# Antibody recognition of a DUF6984 domain-containing protein

The surface covered by the antibody was built mostly from β-strands and their adjoining loops, with exposed aliphatic and aromatic side chains lying among charged ones. It belonged to a DUF6984 domain-containing protein from unclassified Bacteroidota, and the sequence used may be one domain of that protein. All structures and binding effects described here were computed, not measured.

Target: MRKLYQKEKLLINCILEGKSHEYDIENLYVSEMNDGGMGSLYFIMEDKDEHYRKMGRMIVEKQFLDTDNVPILVSLNVDEDGYLFELDIWRADFGIILEYPTC

Starting antibody Fv: VH: EVKLVESGGGLGQPGGSLRLSCATSGFTFGDFKMNWARQPPGKALEWLGFIDEEDNGDTTEYSASVKGRFTISRDNSQGILYLQMNTLRAEDSATYYCARNLITAMDYWGQGTSVTVSS VL: DVLMTQTPLSLPVSLGDQASISCRFSQSFIKLGILVLIEWYLQKSGQSPKLLIYKATNRESGVPDRFSGSGSGTDFTLKISRVEAEDLGVYYCFQKTEDYRTFGGGTKLEIK

Structure prediction before any mutation:
Amino acid sequence: MRKLYQKEKLLINCILEGKSHEYDIENLYVSEMNDGGMGSLYFIMEDKDEHYRKMGRMIVEKQFLDTDNVPILVSLNVDEDGYLFELDIWRADFGIILEYPTC
Amino acid sequence: EVKLVESGGGLGQPGGSLRLSCATSGFTFGDFKMNWARQPPGKALEWLGFIDEEDNGDTTEYSASVKGRFTISRDNSQGILYLQMNTLRAEDSATYYCARNLITAMDYWGQGTSVTVSS
Amino acid sequence: DVLMTQTPLSLPVSLGDQASISCRFSQSFIKLGILVLIEWYLQKSGQSPKLLIYKATNRESGVPDRFSGSGSGTDFTLKISRVEAEDLGVYYCFQKTEDYRTFGGGTKLEIK
Repeated sequence: MRKLYQKEKLLINCILEGKSHEYDIENLYVSEMNDGGMGSLYFIMEDKDEHYRKMGRMIVEKQFLDTDNVPILVSLNVDEDGYLFELDIWRADFGIILEYPTC
Repeated sequence: EVKLVESGGGLGQPGGSLRLSCATSGFTFGDFKMNWARQPPGKALEWLGFIDEEDNGDTTEYSASVKGRFTISRDNSQGILYLQMNTLRAEDSATYYCARNLITAMDYWGQGTSVTVSS
Repeated sequence: DVLMTQTPLSLPVSLGDQASISCRFSQSFIKLGILVLIEWYLQKSGQSPKLLIYKATNRESGVPDRFSGSGSGTDFTLKISRVEAEDLGVYYCFQKTEDYRTFGGGTKLEIK
């Protein structure tokens, strides 16, 4: 469990575009997913007991190309109550991300 | 519990029109992209189009097979998805399904409504 | 143009067999720099389709772990490790790109 890195904040704010004011990410804690080095994150609600949060929906999605021209899909998902749940980073060949996506 | 229920199918005439409805419940309808697909008797599924979330302006996209003839719309306050089918053809005879998108995929489908276009 | 072919059209099996269904493309989307999302659906007789796999390899919630998806590039596969009676029906691959959304022709999984 850790706070977001600067590169992660930049990516999240970039893909949120005009919605960035709806989400306060500065105080959020995350845990890294075991996704094979693609950099996906869970958002953790520190002020809650261990309880089951459920995926609600995707709020934004953006495509990037890695340095070797392989597509990367970045998605930001919220839980059923509308709170940030997951940052999903997926390289289409399931390989390790060569360069972290930036706008 | 998420539910999708299609209605409005039946017998149509070539060159005529039909309007299908998909009543939804168990989720916040306006937050989800919605799809229409069809399946002619004994044939493969065919994707027809989708309508985007309310926050993205209810924009639509269509397959080439129905673009210009079919129109997808939604009533976000009532949670109802619509398919307006104009200029009906015999090849439009099929079972029609509505489906919700969760993230990237169509996770819930209705039971379907049958449309028959006779000559 | 990238052509998609689903094979086989019919797959007769005995219960307990392994089954394998293929969705193949004439060119690699990765080599073209085009994002493709591959999904697998099952339609049982008289029922609507049910999502099994999304993003080529991810099982939808509630789908048994005997189902697995694999592949990238030109060849995508759905495997069933031990076929059960409830698995019978027609399987569809579904491709999504920015411009196209298309079902494969279907594979009927049926008893020998």

Heavy- and light-chain residues carry the prefixes H: and L:, while target residues have none. Numbering is sequential along each chain.

In the starting model, the heavy chain met Arg57 through salt bridges from H:Asp31 and H:Glu53 and packing from H:Phe32, while H:Ile103 lay against Met55 and Met58. L:Leu35, L:Leu37 and L:Lys55 gathered around Trp90, the lysine also pairing with Asp88. L:Ile30 rested on Val70 and Asp93, and L:Thr57 on Phe94. Each design was made from, and compared with, the best sequence so far, called the parent sequence.

## Design 1: H:T104H

With H:T104H in CDR-H3, the design ranked about the same as the parent sequence. The threonine had only grazed Glu61, whereas histidine hydrogen-bonded to Glu61 and Ser75 and packed against Glu61 and Leu73. These added contacts brought no evident advantage, and the substitution was not kept.

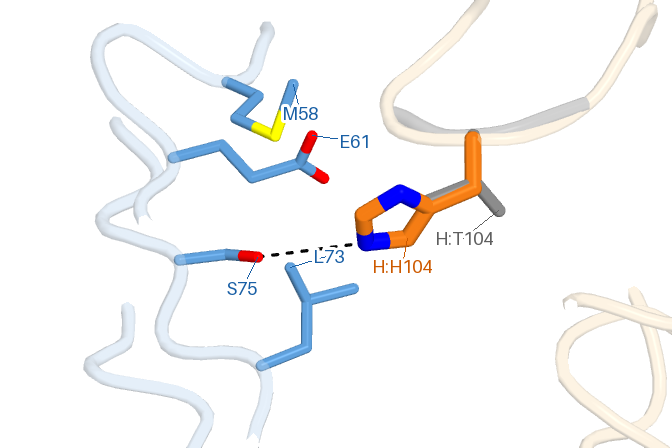
H:T104H beside Met58, Glu61, Leu73 and Ser75, with the old side chain in gray, the new one in orange and target residues in blue. These views use one predicted model apiece and draw its polar contacts as dashes; a bond that most other predictions lack is treated as absent in the text.

## Design 2: H:D31A + H:N56W + L:V36I

The combination H:D31A + H:N56W + L:V36I was predicted to impair binding. Beforehand, H:Asp31 had paired with Arg57, H:Asn56 had made no lasting contact, and L:Val36 had brushed Trp90. The altered antibody could not be placed reliably on the target, so the cause remained unclear.

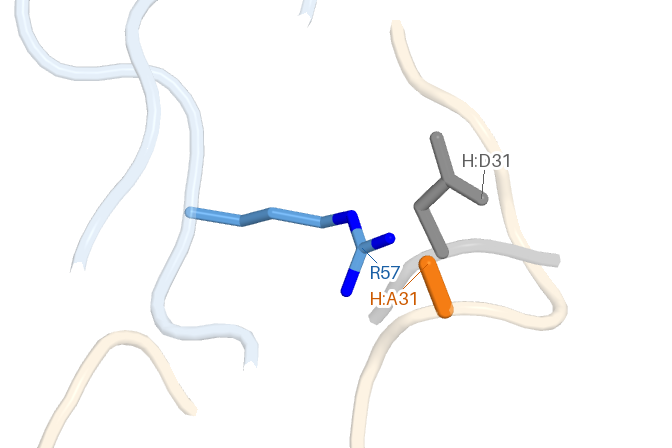
H:D31A beside Arg57.

## Design 3: H:I103L + L:L35Y

H:I103L + L:L35Y ranked far worse and yielded no trustworthy model of the complex. H:Ile103 had packed against Met55 and Met58, and L:Leu35 had nestled among Gln63, Pro71, Leu73 and Trp90. Tyrosine may have been too bulky for that niche, although the altered branching in CDR-H3 could also have mattered.

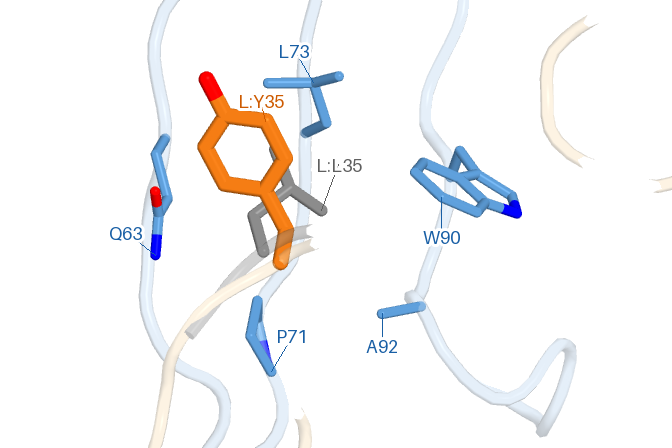
L:L35Y with Gln63, Pro71, Leu73 and Trp90.

## Design 4: H:D31G

H:D31G left the ranking essentially unchanged and was not adopted. Glycine gave up the CDR-H1 salt bridge to Arg57 and nearly all the accompanying packing, while H:Ile103 gained contact with Asn77. The ion pair therefore seemed dispensable, as can happen when water competes for exposed charges.

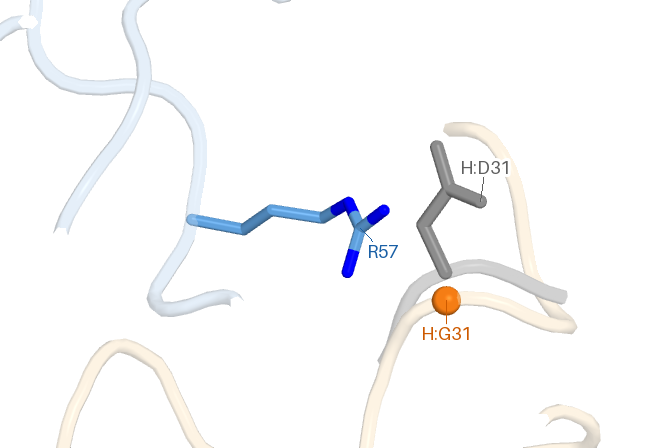
H:D31G next to Arg57.

## Design 5: H:I103S + L:T57I

H:I103S + L:T57I ranked better and became the parent sequence. The smaller H:Ser103 stayed against Met58 but no longer reached Met55. In CDR-L2, isoleucine lay on Phe94 as threonine had. A wholly nonpolar side chain may have suited that ring better, but the contributions of the two substitutions were not separated.

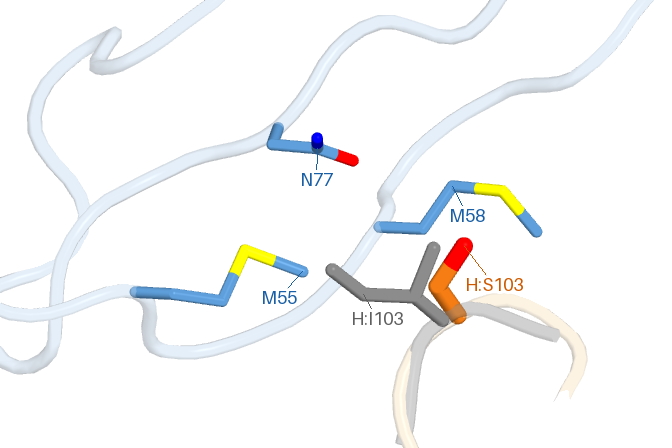
H:I103S with Met55, Met58 and Asn77.

## Design 6: H:D58V + L:V36L + L:K55R

Together, H:D58V + L:V36L + L:K55R ranked worse. Arginine preserved the lysine's salt bridge to Asp88 and its packing on Trp90, L:Leu36 only skimmed Trp90 as valine had, and heavy-chain position 58 still lacked a steady partner. The contacts did not explain the decline.

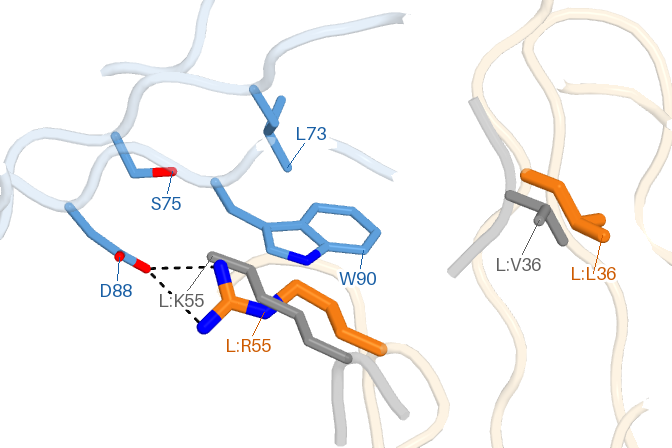
L:K55R and L:V36L with Leu73, Ser75, Asp88 and Trp90.

## Design 7: L:G33M + L:K55W

L:G33M + L:K55W was predicted to impair binding. Methionine packed against Leu65 and Asn69, which glycine had scarcely reached, and tryptophan lay against Leu73, Asp88 and Trp90. The salt bridge to Asp88 was gone, however. Covering a carboxylate while removing its countercharge may have cost more than the new packing repaid.

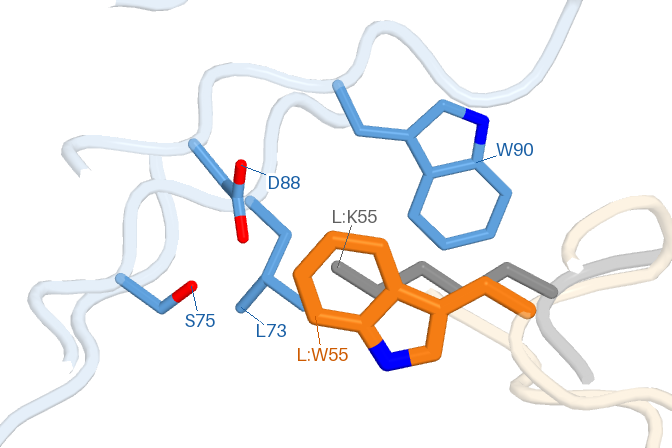
L:K55W with Leu73, Ser75, Asp88 and Trp90.

## Design 8: L:L37V + L:I57F

The design carrying L:L37V + L:I57F ranked far worse. L:Leu37 had rested on Trp90 and L:Ile57 on Phe94. Valine might have been too short or phenylalanine too large, but the new complex was too uncertain to support either explanation.

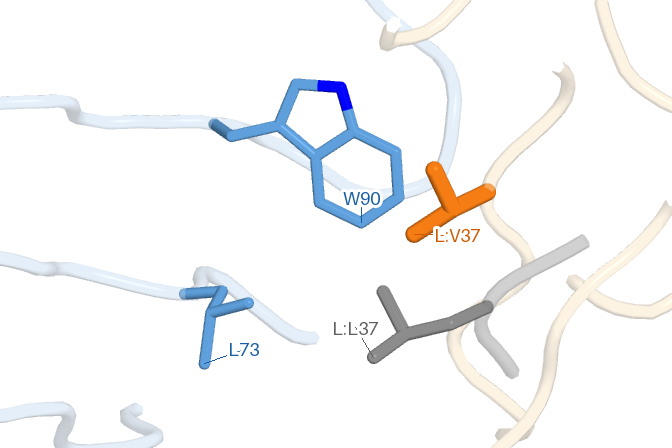
L:L37V beside Leu73 and Trp90.

## Design 9: H:D52R + L:I30L + L:I57T

H:D52R + L:I30L + L:I57T ranked worse than the parent sequence. L:Leu30 kept the isoleucine's contacts with Ala92 and Asp93 but lost Val70, and the restored L:Thr57 still met Phe94. Neither residue at heavy-chain position 52 steadily engaged the target. Poorer nonpolar packing by the light chain was a plausible cause.

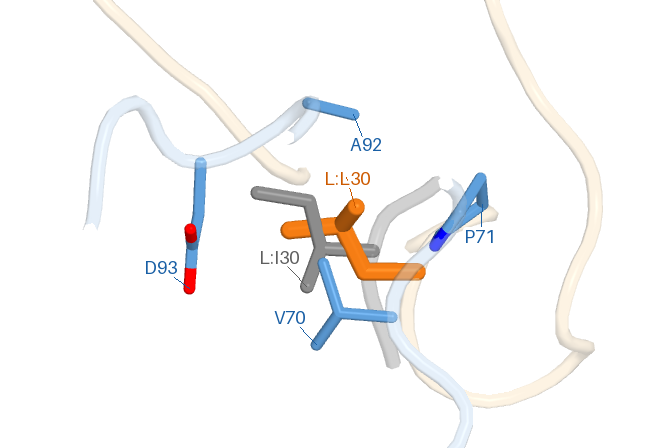
L:I30L with Val70, Pro71, Ala92 and Asp93.

## Design 10: H:D31W + H:T104H

H:D31W + H:T104H was predicted to improve binding, and both substitutions were carried forward. Tryptophan packed on Arg57 without the former salt bridge, while H:His104 hydrogen-bonded to Glu61 and touched Leu73. Elsewhere, L:Ile30 lost contact with Ala92.

An indole can associate favorably with arginine's flat, charged end. Since the histidine alone had been neutral in an earlier parent sequence, the tryptophan probably contributed, though the two may have acted together.

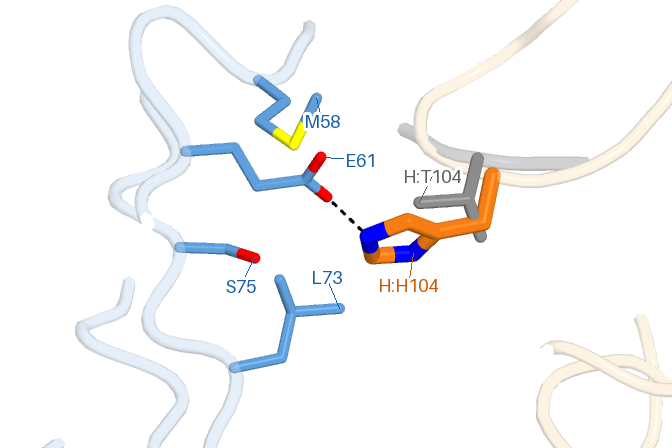
H:T104H with Met58, Glu61, Leu73 and Ser75.

## Design 11: H:L102V + L:A56G

No clear change in rank followed H:L102V + L:A56G, and the parent sequence stood. Valine retained Met55 and added Gly56, while the new light-chain glycine nearly lost hold of Phe94. The antibody shifted: H:Trp31 reached Gly82, H:Phe32 reached Gly56 and H:Glu53 paired with Arg57, but L:Ile30 left Val70 and L:Leu35 left Gln63 and Pro71. Heavy-chain gains apparently balanced light-chain losses.

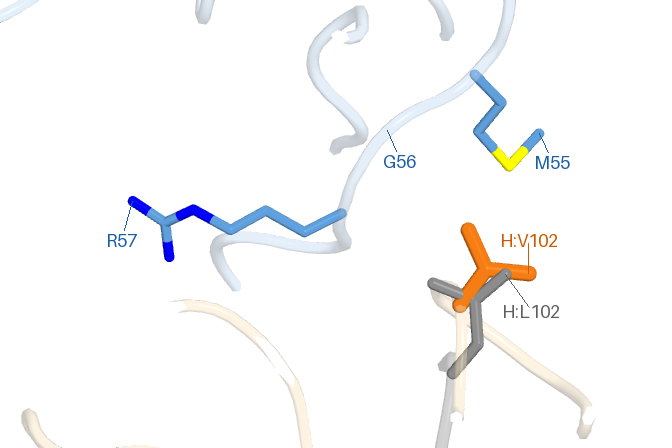
H:L102V beside Met55, Gly56 and Arg57.

## Design 12: L:I30T + L:L35A

The CDR-L1 pair L:I30T + L:L35A ranked worse. Threonine kept Asp93 but exchanged Val70 for Ala92. Alanine still touched Pro71 and Leu73, yet fell short of Gln63 and Trp90. Both substitutions removed nonpolar bulk, probably leaving this largely hydrophobic patch less well covered.

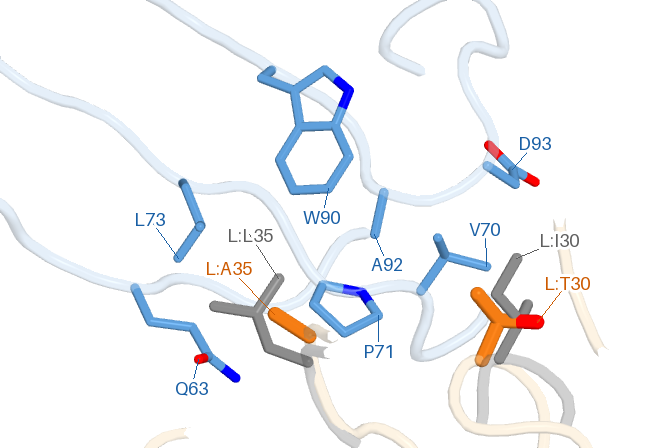
L:L35A and L:I30T with Gln63, Val70, Pro71, Leu73, Trp90, Ala92 and Asp93.

## Design 13: H:D52K

On its own, H:D52K was predicted to improve binding, and it entered the parent sequence. Neither aspartate nor lysine at this CDR-H2 position made steady target contact. However, H:Trp31 gained packing on Gly56 and Glu80, and H:Asp55 formed a salt bridge with Lys19.

The charge reversal may have worked indirectly, by settling an acidic loop. Arginine here had been part of a design that ranked worse, where the accompanying light-chain substitutions could have masked a similar benefit.

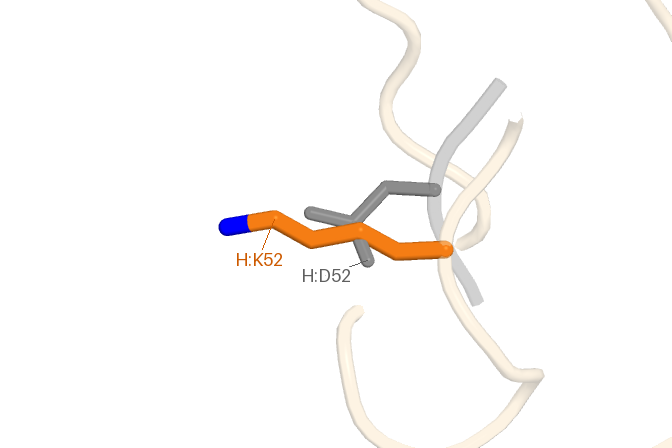
H:D52K, with no target residue near enough to be drawn.

## Design 14: H:L102S

The single substitution H:L102S ranked far worse. Leucine had packed against Met55, whereas serine found no stable partner. Contacts from H:Trp31 to Gly56, H:Phe32 to Arg57 and H:Asp55 to Lys19 also vanished, although H:Ser103 gained Met58 and L:Leu37 gained Leu73. Given that valine had been tolerated, a nonpolar side chain here appeared to anchor the surrounding heavy-chain interface.

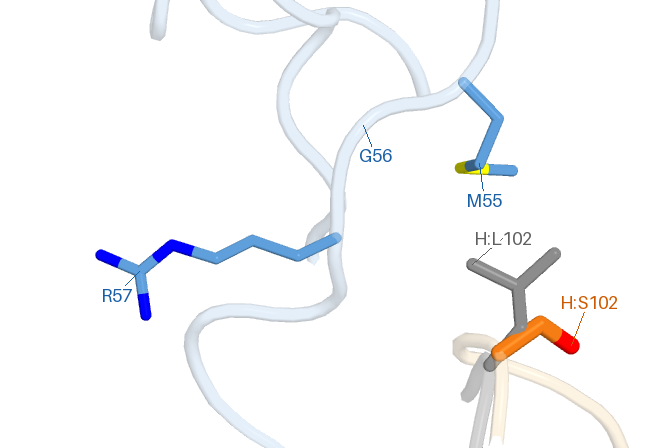
H:L102S beside Met55, Gly56 and Arg57.

## Design 15: H:F32H + L:G33S + L:E98D

H:F32H + L:G33S + L:E98D ranked better, and all three were retained. Where glycine had made only glancing contact, L:Ser33 packed on Asn69 and hydrogen-bonded to its backbone. In CDR-L3, L:Asp98 hydrogen-bonded to Gln63, whereas the longer glutamate had lacked a steady partner. H:His32 gave up the phenylalanine's packing on Arg57 and merely brushed Gly56. The new hydrogen bonds plausibly outweighed that loss, though no substitution was tested alone.

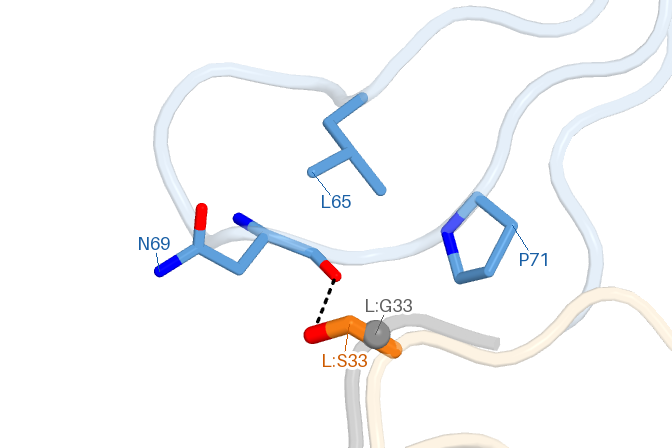
L:G33S with Leu65, Asn69 and Pro71.

## Design 16: H:D55S + L:S33A

H:D55S + L:S33A was predicted to impair binding. H:Ser55 hardly reached Lys19 and Arg57, with which the aspartate had formed salt bridges. L:Ala33 still packed on Asn69 but had no hydroxyl to bond with its backbone. Either polar loss could have accounted for the result.

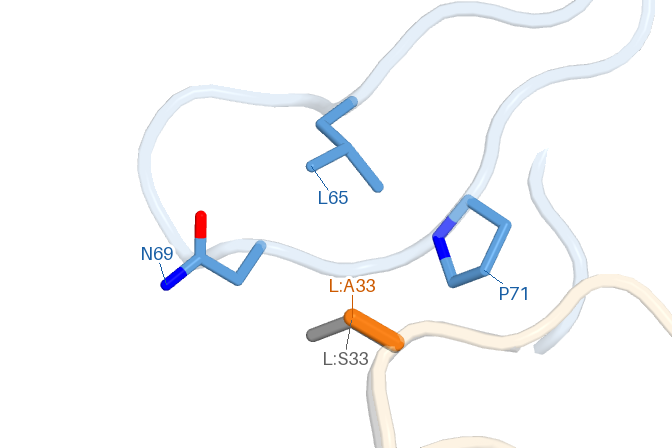
L:S33A with Leu65, Asn69 and Pro71.

## Design 17: H:W31D + L:S33G

Restoring two starting residues with H:W31D + L:S33G gave a design that ranked far worse. Aspartate recovered its salt bridge to Arg57 but lacked the tryptophan's reach to Gly56 and Glu80, and H:Asp55 parted from Lys19. Glycine forfeited the hydrogen bond to Asn69. The regained ion pair apparently could not offset these combined losses.

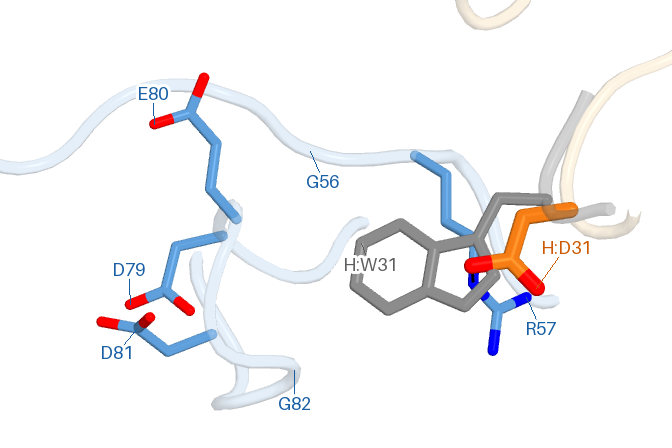
H:W31D with Gly56, Arg57 and the stretch from Asp79 to Gly82.

## Design 18: L:I30L + L:S33P

L:I30L + L:S33P was predicted to impair binding severely. Leucine lost the isoleucine's packing on Val70, Ala92 and Asp93, and proline only grazed Asn69, without a hydrogen bond. L:Asp98 also released Gln63, although H:Glu53 paired with Arg57. Proline's rigid backbone and leucine's different branching may together have distorted the fit of CDR-L1.

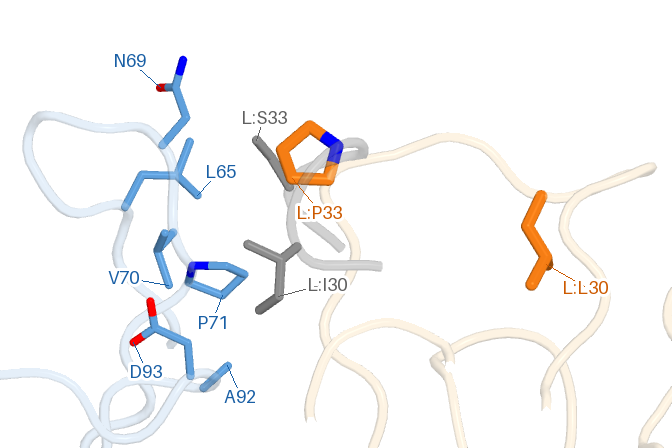
L:S33P and L:I30L with Leu65, Asn69, Val70, Pro71, Ala92 and Asp93.

## The resulting antibody

Design 15 was the best overall and ranked far better than the starting antibody, with a confidently predicted interface. It carried H:D31W + H:F32H + H:D52K + H:I103S + H:T104H + L:G33S + L:T57I + L:E98D.

Final sequence: VH: EVKLVESGGGLGQPGGSLRLSCATSGFTFGWHKMNWARQPPGKALEWLGFIKEEDNGDTTEYSASVKGRFTISRDNSQGILYLQMNTLRAEDSATYYCARNLSHAMDYWGQGTSVTVSS VL: DVLMTQTPLSLPVSLGDQASISCRFSQSFIKLSILVLIEWYLQKSGQSPKLLIYKAINRESGVPDRFSGSGSGTDFTLKISRVEAEDLGVYYCFQKTDDYRTFGGGTKLEIK

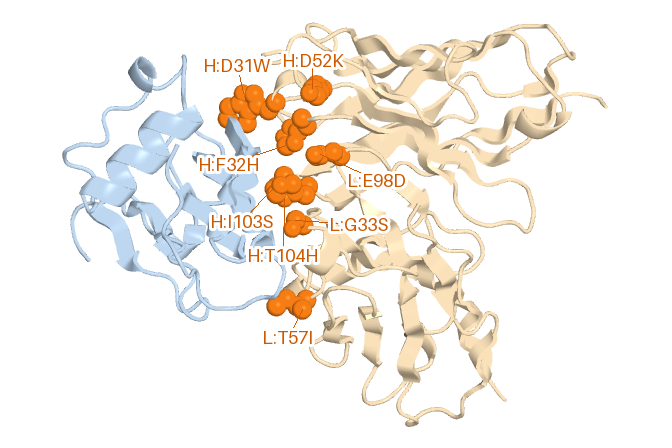
The whole final complex, with the target in pale blue, the antibody in pale orange and side chains that differ from the start as orange spheres.

## What the target asked of a binder

The predictions favored well-fitted aliphatic side chains on the exposed hydrophobic residues. The clearest case was H:Leu102 on Met55. The light chain supplied L:Leu35 and L:Leu37 around Trp90, L:Ile30 on Val70, and L:Ala56 and L:Ile57 on Phe94. Beside Arg57, the best designs carried a broad aromatic residue, H:Trp31.

Around this packing, the predictions favored complementary polar groups: acidic H:Asp55 for Lys19 and Arg57, basic L:Lys55 for Asp88, and hydrogen bonds from H:His104 to Glu61, L:Ser33 to the Asn69 backbone and L:Asp98 to Gln63. H:Lys52 helped without steadily touching the target.

The plainest thing to avoid was a small polar residue facing Met55. Designs also ranked worse when they resized the leucines at Trp90 or replaced L:Ile30, L:Ser33, L:Lys55 or H:Asp55, although those warnings rested on substitutions made in combination. Additional contacts alone did not guarantee better predicted binding.